An antibody Fv against an actinomycete acyl carrier protein

Target sequence: MRFTIDDLMQLLVSKVGLPSDMRTQDPGKTFGDLGLDSLAFLQLQSELQEAYGFELPDDRPLAFSVGDMTAAINERLSRDEEPAA

Starting Fv, heavy and light variable domains: VH: EVQLVESGGGLVQPGGSLRLSCAASGFTFSRYDMNWVRQAPGKGLEWVGFIRAKILDDTTEYSTSVKGRFTISRDNSKNTLYLQMNSLRAEDTAVYYCARRGSYHALRFWGQGTLVTVSS VL: DIQMTQSPSSLSASVGDRVTITCRASSSIKYLHWYQQKPGKAPKLLIYDASSLQSGVPSRFSGSGSGTDYTLTISSLQPEDFATYYCQQYSSSSITFGQGTKLEIK

The two are predicted to dock like this:
Amino acid sequence: MRFTIDDLMQLLVSKVGLPSDMRTQDPGKTFGDLGLDSLAFLQLQSELQEAYGFELPDDRPLAFSVGDMTAAINERLSRDEEPAA
Amino acid sequence: EVQLVESGGGLVQPGGSLRLSCAASGFTFSRYDMNWVRQAPGKGLEWVGFIRAKILDDTTEYSTSVKGRFTISRDNSKNTLYLQMNSLRAEDTAVYYCARRGSYHALRFWGQGTLVTVSS
Amino acid sequence: DIQMTQSPSSLSASVGDRVTITCRASSSIKYLHWYQQKPGKAPKLLIYDASSLQSGVPSRFSGSGSGTDYTLTISSLQPEDFATYYCQQYSSSSITFGQGTKLEIK
Repeated sequence: MRFTIDDLMQLLVSKVGLPSDMRTQDPGKTFGDLGLDSLAFLQLQSELQEAYGFELPDDRPLAFSVGDMTAAINERLSRDEEPAA
Repeated sequence: EVQLVESGGGLVQPGGSLRLSCAASGFTFSRYDMNWVRQAPGKGLEWVGFIRAKILDDTTEYSTSVKGRFTISRDNSKNTLYLQMNSLRAEDTAVYYCARRGSYHALRFWGQGTLVTVSS
Repeated sequence: DIQMTQSPSSLSASVGDRVTITCRASSSIKYLHWYQQKPGKAPKLLIYDASSLQSGVPSRFSGSGSGTDYTLTISSLQPEDFATYYCQQYSSSSITFGQGTKLEIK
């Protein structure tokens, strides 16, 4: 996994406002379980758009799990190794 | 294909300074953490430090052996990683490799290395 | 600082032998990786996250372990496996290598 849960925690702490003591290694924890709100989710989307050129699904932003977030980022990173269609 | 090419090695006197470069190609450079690893002649591998991807603000971490003397930087517009080495000592003599981070902070891709010799 | 100690420091073995190299951490670590290095070459990643085989690496290489104790196994040694092997840990934003194990083929 090129982008780990530890990397996501660092991103959330440094850019999105996650308190350091709310860090987790549990892929089942949701954005809402971390105590983050819709404004924090918009900040995350802005960071992902800037760095990777994509956005997470936003139909239920606080239910998006740590595992889902890392999987989405890793899927985008895997495209760096694919030829253009 | 991923390619990493180090340059800038050479002979330098103790107390001197040297800057190494690593030219990267074949991937989106700004998205990956980059590492410096060194190997003294006939010795094992020693991690020097890393610099985070742009999304993590290019933040750096260093081994205790070089902290305060070495500075890692990157220029994402030039796809180039740098190592600024100051206050060089004889024990800094080594081949210096750049490496791109892979899964779980493994070092997936490596350059060929560049030799730094610190000697009077 | 976490220290990584490899055992043995060197060994000689015959083609076809099963070889086991161990790596012990001074305290619990998050991730453990294995590298092969041949003379005059950069290291090559073999195993990441204790047991995952890197693509292009022969299946005779395997890894296991958790916590502080990790092993690399070569199930049937080949002449091209002459090399030095390193473990690498990651924890708390720092990386440490083991001191290396030199494998000589008889």

The target was an actinomycete protein annotated as acetyl-CoA carboxylase, biotin carboxylase subunit/minimal PKS acyl carrier protein, possibly a single domain of it. Residues are numbered sequentially along each chain. Antibody residues are marked heavy or light, and all others belong to the target. All structures and binding outcomes here were computed, not measured.

The site combined the N-terminal loop, Met1 to Thr4, with neighboring helices. Heavy CDR-H2 covered a largely nonpolar patch around Leu11, Ala51 and Tyr52, flanked by Asp7 and Lys15. Heavy CDR-H3 lay along the N-terminus, heavy CDR-H1 reached Leu77 and Asp80, and light Lys30 paired with Asp6. Each variant was made from the baseline, the best design up to that point, and compared with it.

1. With heavy I55Q and R101H, the Fv was predicted to bind far worse. Heavy Ile55 had packed against Leu11, Ala51 and Tyr52, while heavy Arg101 had bonded to the Arg2 backbone and formed a salt bridge with Asp7. The variant could not be placed reliably. A polar amide may have suited the nonpolar patch poorly, though neither edit was tested alone.

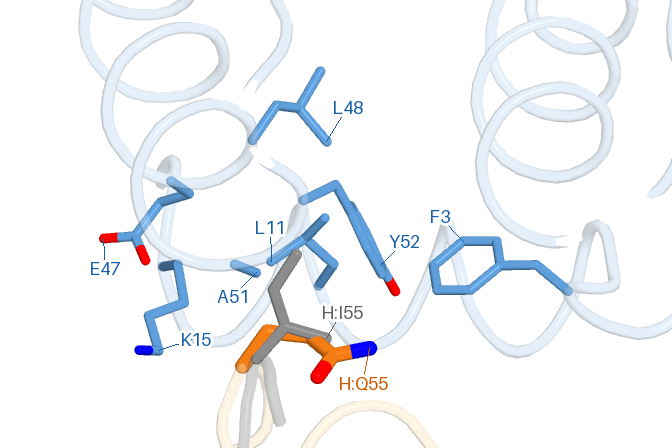
Heavy I55Q laid onto the baseline pose near Leu11, Ala51 and Tyr52, with the old side chain gray, the new one orange and target residues blue. Throughout, dashed lines are the polar contacts of just the one model drawn; a bond that most other predictions lack is treated as absent in the text.

2. Heavy R100L and S103Y gave far worse predicted binding. Heavy Arg100 had formed a salt bridge with Glu81, despite lying near the like-charged Arg2, and heavy Ser103 had rested on Met1 and hydrogen-bonded to its backbone. No dependable pose emerged. Leucine could not keep the ion pair, and tyrosine may have been too bulky beside Met1.

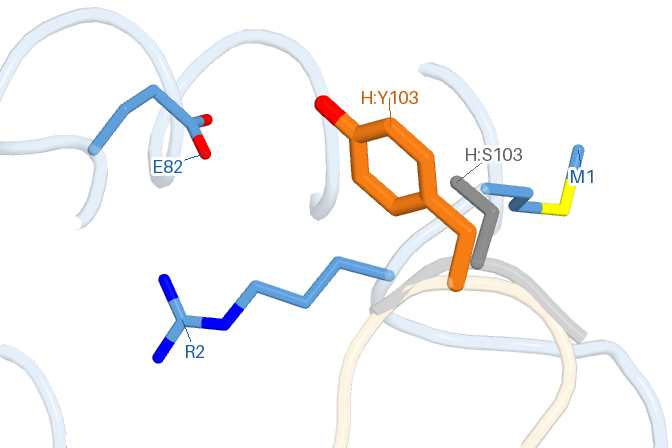
Heavy S103Y with Met1, Arg2 and Glu82.

3. The variant carrying heavy D57E and Y104F was predicted to bind far worse. Heavy Asp57 had paired with Lys15, and heavy Tyr104 had packed on Met1 and joined it in a backbone hydrogen bond. An extra methylene and a missing hydroxyl could in principle have preserved these contacts, so they did not explain why the pose became uncertain.

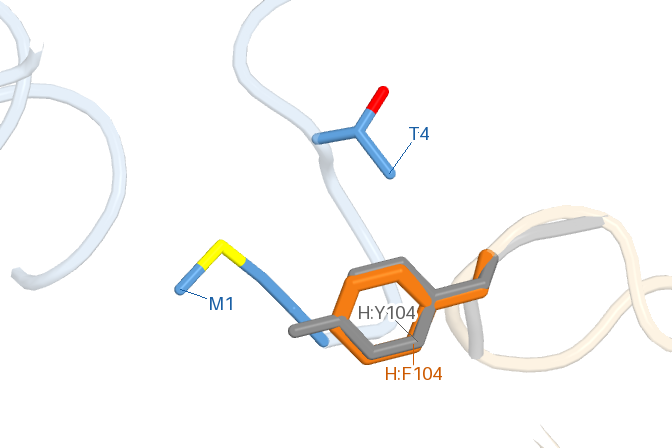
Heavy Y104F laid onto the baseline pose beside Met1 and Thr4.

4. Predicted binding was far worse after heavy R31V and G102M. Heavy Arg31, though close to the positive Arg76, had bonded to the backbone of Ala51 and Tyr52, packed on Tyr52 and Leu77, and paired with Asp80. Heavy Gly102 had only grazed Arg2. The new pose was unresolved, but valine offered no side-chain hydrogen bonds, and methionine may have crowded the loop.

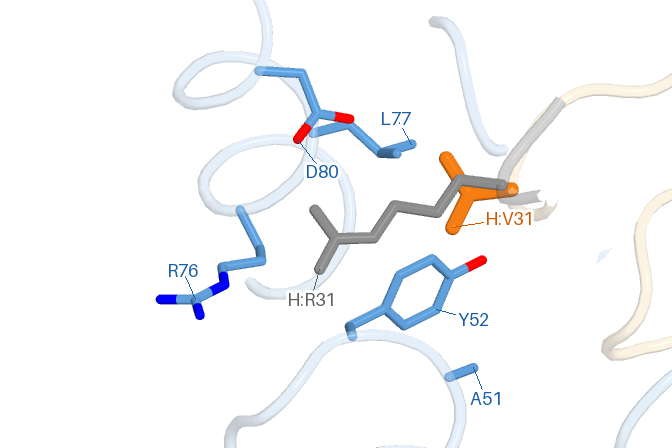
Heavy R31V laid onto the baseline pose among Ala51, Tyr52, Arg76, Leu77 and Asp80.

5. Heavy R52H together with K54H was predicted to bind far worse. Heavy Arg52 had formed a salt bridge with Asp7, whereas heavy Lys54 had merely brushed Glu50. No trustworthy placement was found. Two shorter, mostly neutral histidines may have complemented these acidic residues less well.

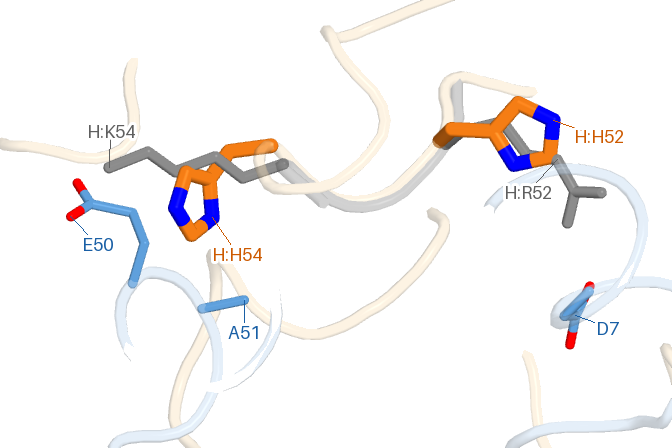
Heavy R52H and K54H laid onto the baseline pose near Asp7, Glu50 and Ala51.

6. For heavy Y32T and I55P, the prediction was far worse binding. Heavy Tyr32 had packed on Leu77 and hydrogen-bonded to Asp80, and heavy Ile55 had covered the Leu11 patch. The modelled complex was unreliable. Threonine had much less reach, while proline may have both bent the loop and left the patch underfilled.

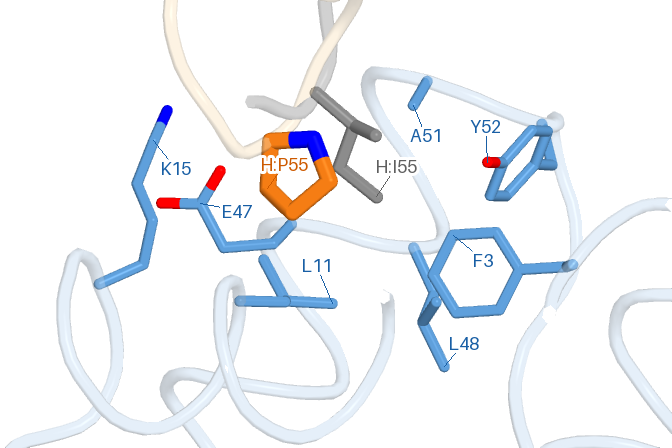
Heavy I55P laid onto the baseline pose near Leu11, Leu48, Ala51 and Tyr52.

7. Heavy R101W and Y104L left the Fv predicted to bind far worse. They removed the arginine that had engaged Arg2 and Asp7 and the ring that had lain on Met1, and no new contacts could be assigned with confidence. Added bulk at one position or lost aromatic packing at the other could have been responsible.

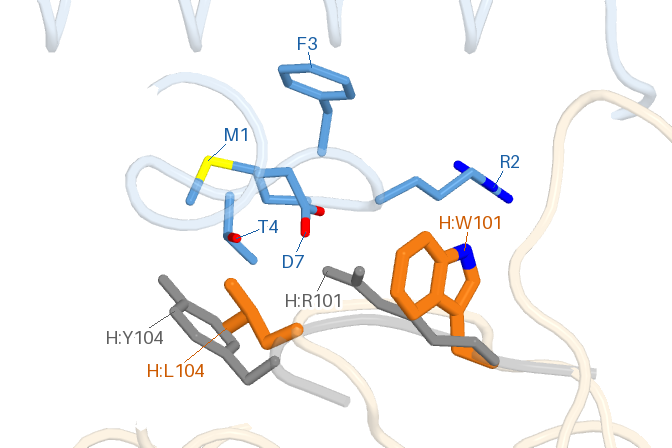
Heavy R101W and Y104L with Met1 to Thr4 and Asp7.

8. With heavy R31H and R101E, the Fv was predicted to bind far better. Heavy His31 kept the bond to the Ala51 backbone and the packing on Tyr52, and met Asp80 through a hydrogen bond, without placing a full positive charge near Arg76. Heavy Glu101 made no steady contact, and both heavy Arg101 and heavy Arg52 were now absent from the salt bridges to Asp7. Heavy Tyr32, however, gained packing on Arg2 and hydrogen bonds to Arg2 and Glu81. Less positive charge near the target's arginines may have allowed a better fit, but the edits' shares could not be separated. This variant became the baseline.

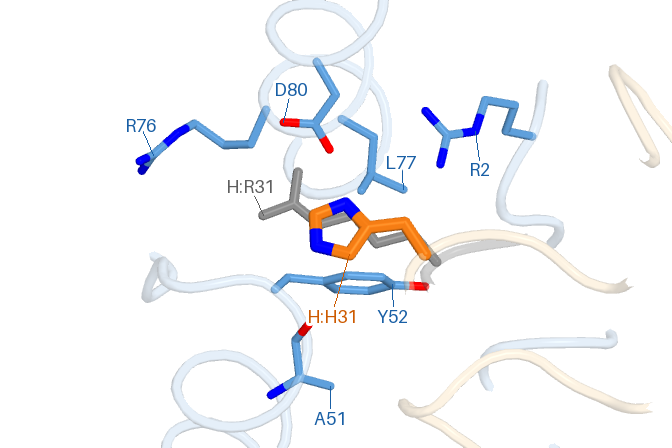
Heavy R31H with Arg2, Ala51, Tyr52, Arg76, Leu77 and Asp80.

9. Heavy S103N and light Y31W were predicted to leave binding about the same. Heavy Asn103 retained the serine's bond to the Met1 backbone and added packing there, while light Trp31 lay on Thr4 as the tyrosine had. At Asp7, heavy Arg52 regained its salt bridge and heavy Leu56 gained packing, but heavy His105 lost a hydrogen bond. Light Lys30 also lost packing on Asp6. These exchanges appeared to balance, and the baseline stood.

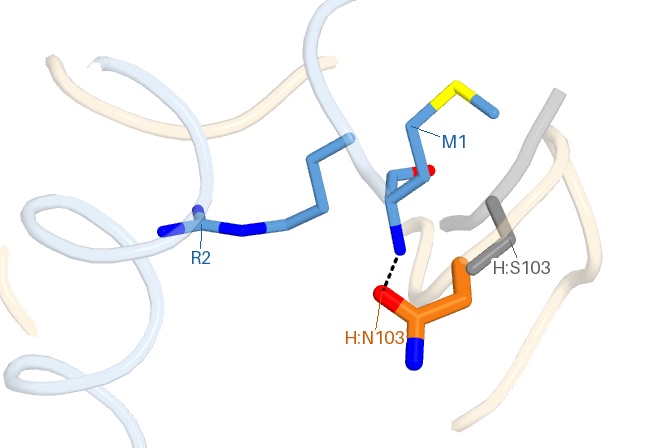
Heavy S103N beside Met1 and Arg2.

10. The variant with heavy G102S and light K30V was predicted to bind worse. Light Lys30 had packed against Asp6 and formed a salt bridge with it, whereas valine made no lasting contact. Neither did heavy Ser102, where glycine had skimmed Arg2. Light Tyr31 gained a hydrogen bond to Thr4, but the lost ion pair plausibly mattered more.

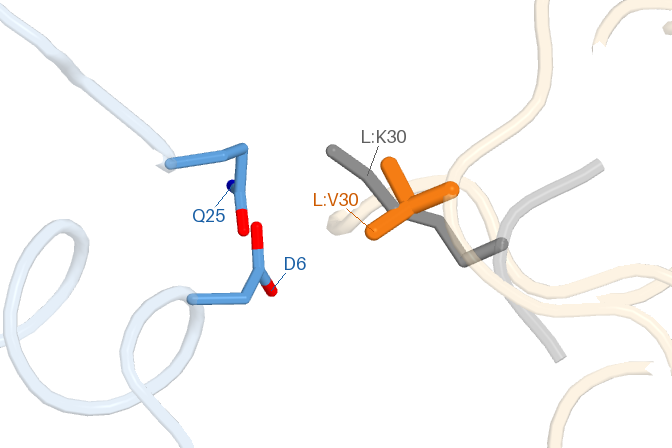
Light K30V with Asp6 and Gln25.

11. Heavy Y32K and D57N made predicted binding far worse. Heavy Tyr32 had engaged Arg2 and Glu81, and heavy Asp57 had packed and paired with Lys15. The variant had no well-defined pose. Lysine may have been repelled by Arg2, and neutral asparagine could not sustain the salt bridge.

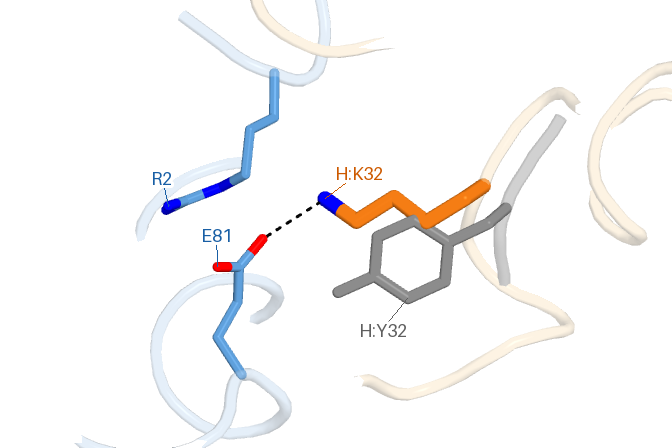
Heavy Y32K with Arg2 and Glu81.

12. After heavy L56M and R100Y, the Fv was predicted to bind far worse. Heavy Met56 extended the leucine's packing on Gln10 and Leu11 to Phe3 and Asp7, and heavy Arg52 again paired with Asp7. Heavy Tyr100, however, exchanged the Glu81 salt bridge for a hydrogen bond to Glu82, and heavy His31 lost its bond to Ala51. Broader packing apparently did not offset these losses. Both variants that replaced heavy Arg100 had fared poorly, though each carried a second edit.

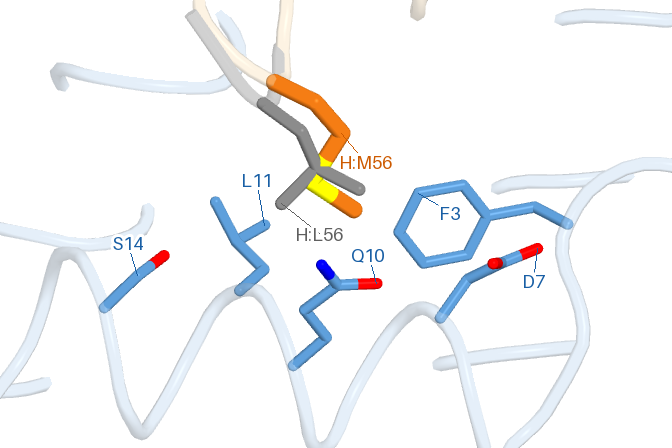
Heavy L56M among Phe3, Asp7, Gln10, Leu11 and Ser14.

13. Heavy H31R with Y32F was predicted to bind far worse. The restored arginine paired with Asp80, packed on Tyr52 and bonded to Arg2 and the Tyr52 backbone, but lacked the histidine's bond to Ala51. Heavy Phe32 packed on Arg2 and Glu81 without the tyrosine's hydrogen bonds. Heavy Lys54 also lost its packing on Ala51, as did heavy Ile55 on Glu47 and Leu48, suggesting that the edits had unseated the neighboring loop.

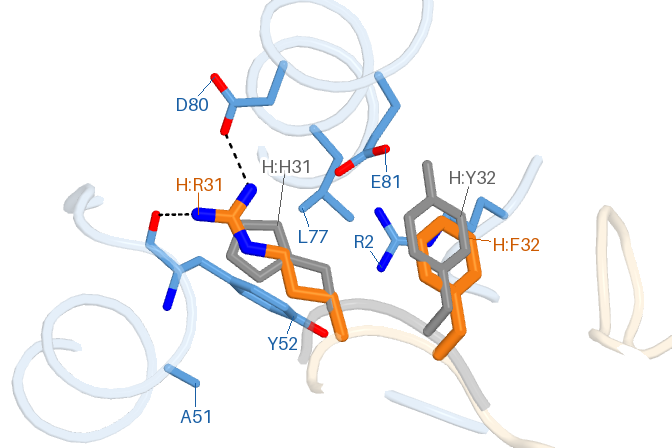
Heavy H31R and Y32F with Arg2, Ala51, Tyr52, Leu77, Asp80 and Glu81.

14. Predicted binding was essentially unchanged by heavy Y32L and light S92I. Heavy Leu32 gave up the bonds to Arg2 and Glu81 and only grazed Arg2, while light Ile92 lost the serine's hydrogen bond to Asp6. Light Lys30 also packed less on Asp6. In possible compensation, heavy Thr28 packed on Asp80, heavy His31 packed on Leu77, and heavy Arg52 paired with Asp7. The hydrogen bonds of heavy Tyr32 thus seemed dispensable here, and their loss alone was unlikely to explain variant 13. The baseline was kept.

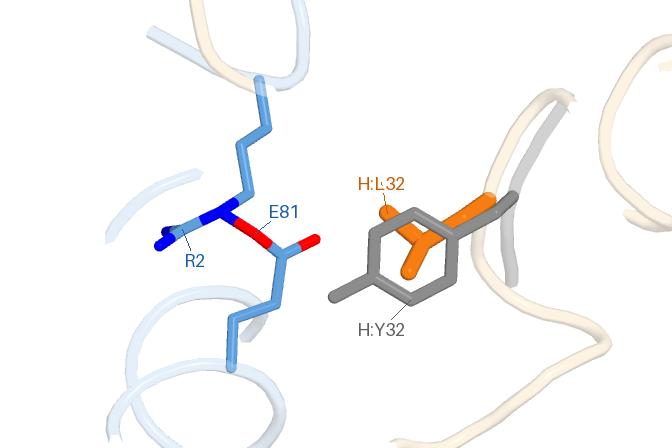
Heavy Y32L with Arg2 and Glu81.

15. The Fv carrying heavy S103D and light S92G was predicted to bind better. Where serine had bonded to the Met1 backbone, heavy Asp103 packed on Met1 and bonded to the Arg2 backbone. Light Gly92 lost the hydrogen bond to Asp6, staying only marginally in touch with Asp6 and Gln10. A carboxylate plausibly suited the positive N-terminal segment, though a contribution from glycine could not be excluded. Both edits were carried forward.

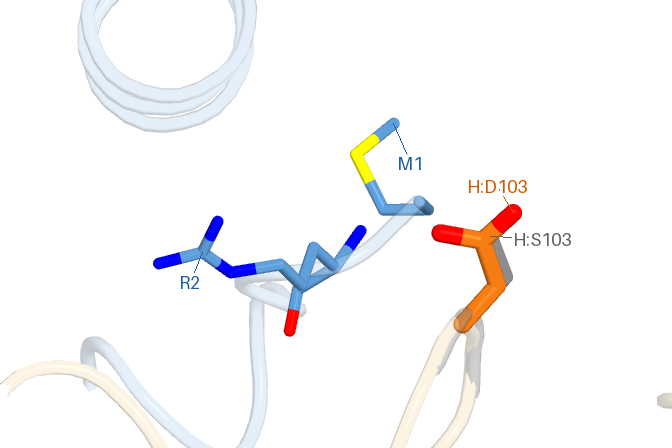
Heavy S103D beside Met1 and Arg2.

Variant 15 was the best design overall. It carried heavy R31H, R101E and S103D and light S92G, had a confidently modelled interface, and was predicted to bind far better than the starting Fv.

Final sequences: VH: EVQLVESGGGLVQPGGSLRLSCAASGFTFSHYDMNWVRQAPGKGLEWVGFIRAKILDDTTEYSTSVKGRFTISRDNSKNTLYLQMNSLRAEDTAVYYCAREGDYHALRFWGQGTLVTVSS VL: DIQMTQSPSSLSASVGDRVTITCRASSSIKYLHWYQQKPGKAPKLLIYDASSLQSGVPSRFSGSGSGTDYTLTISSLQPEDFATYYCQQYSGSSITFGQGTKLEIK

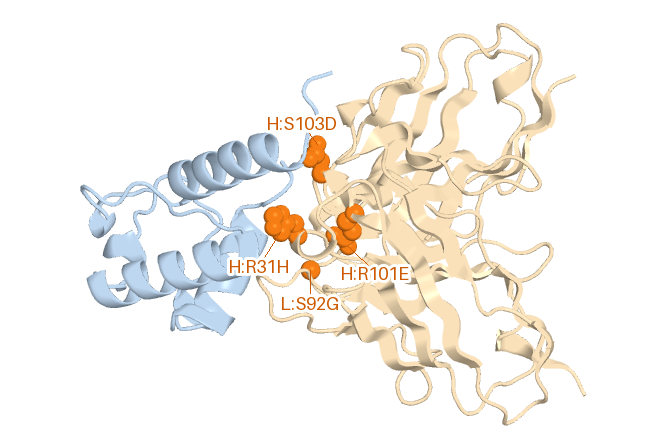
The final complex, with the target pale blue, the Fv pale orange and the side chains that differ from the start as orange spheres.

The predictions favored a nonpolar center bordered by matched charges, although the paired edits left each position's role an inference. Heavy Ile55 and Leu56 supplied aliphatic packing around Leu11, and heavy His31 packed on Tyr52 and bonded to the Ala51 backbone. At the edges, the preferred designs kept acidic heavy Asp57 against Lys15 and basic light Lys30 against Asp6, with heavy Arg52 and His105 hydrogen-bonding to Gln10 and Asp7. The N-terminal loop was best met by aromatic rings at heavy 32, heavy 104 and light 31, together with a small acidic side chain at heavy 103 and a glutamate at heavy 101, which made no steady contact itself.

The predictions argued against glutamine or proline at heavy 55, bulky residues at heavy 101 to 103, extra positive charge at heavy 31 or 32, and replacing heavy Arg100 or the charged partners of Lys15 and Asp6. Additional contacts, including a restored salt bridge to Asp7, were not enough by themselves to improve predicted binding.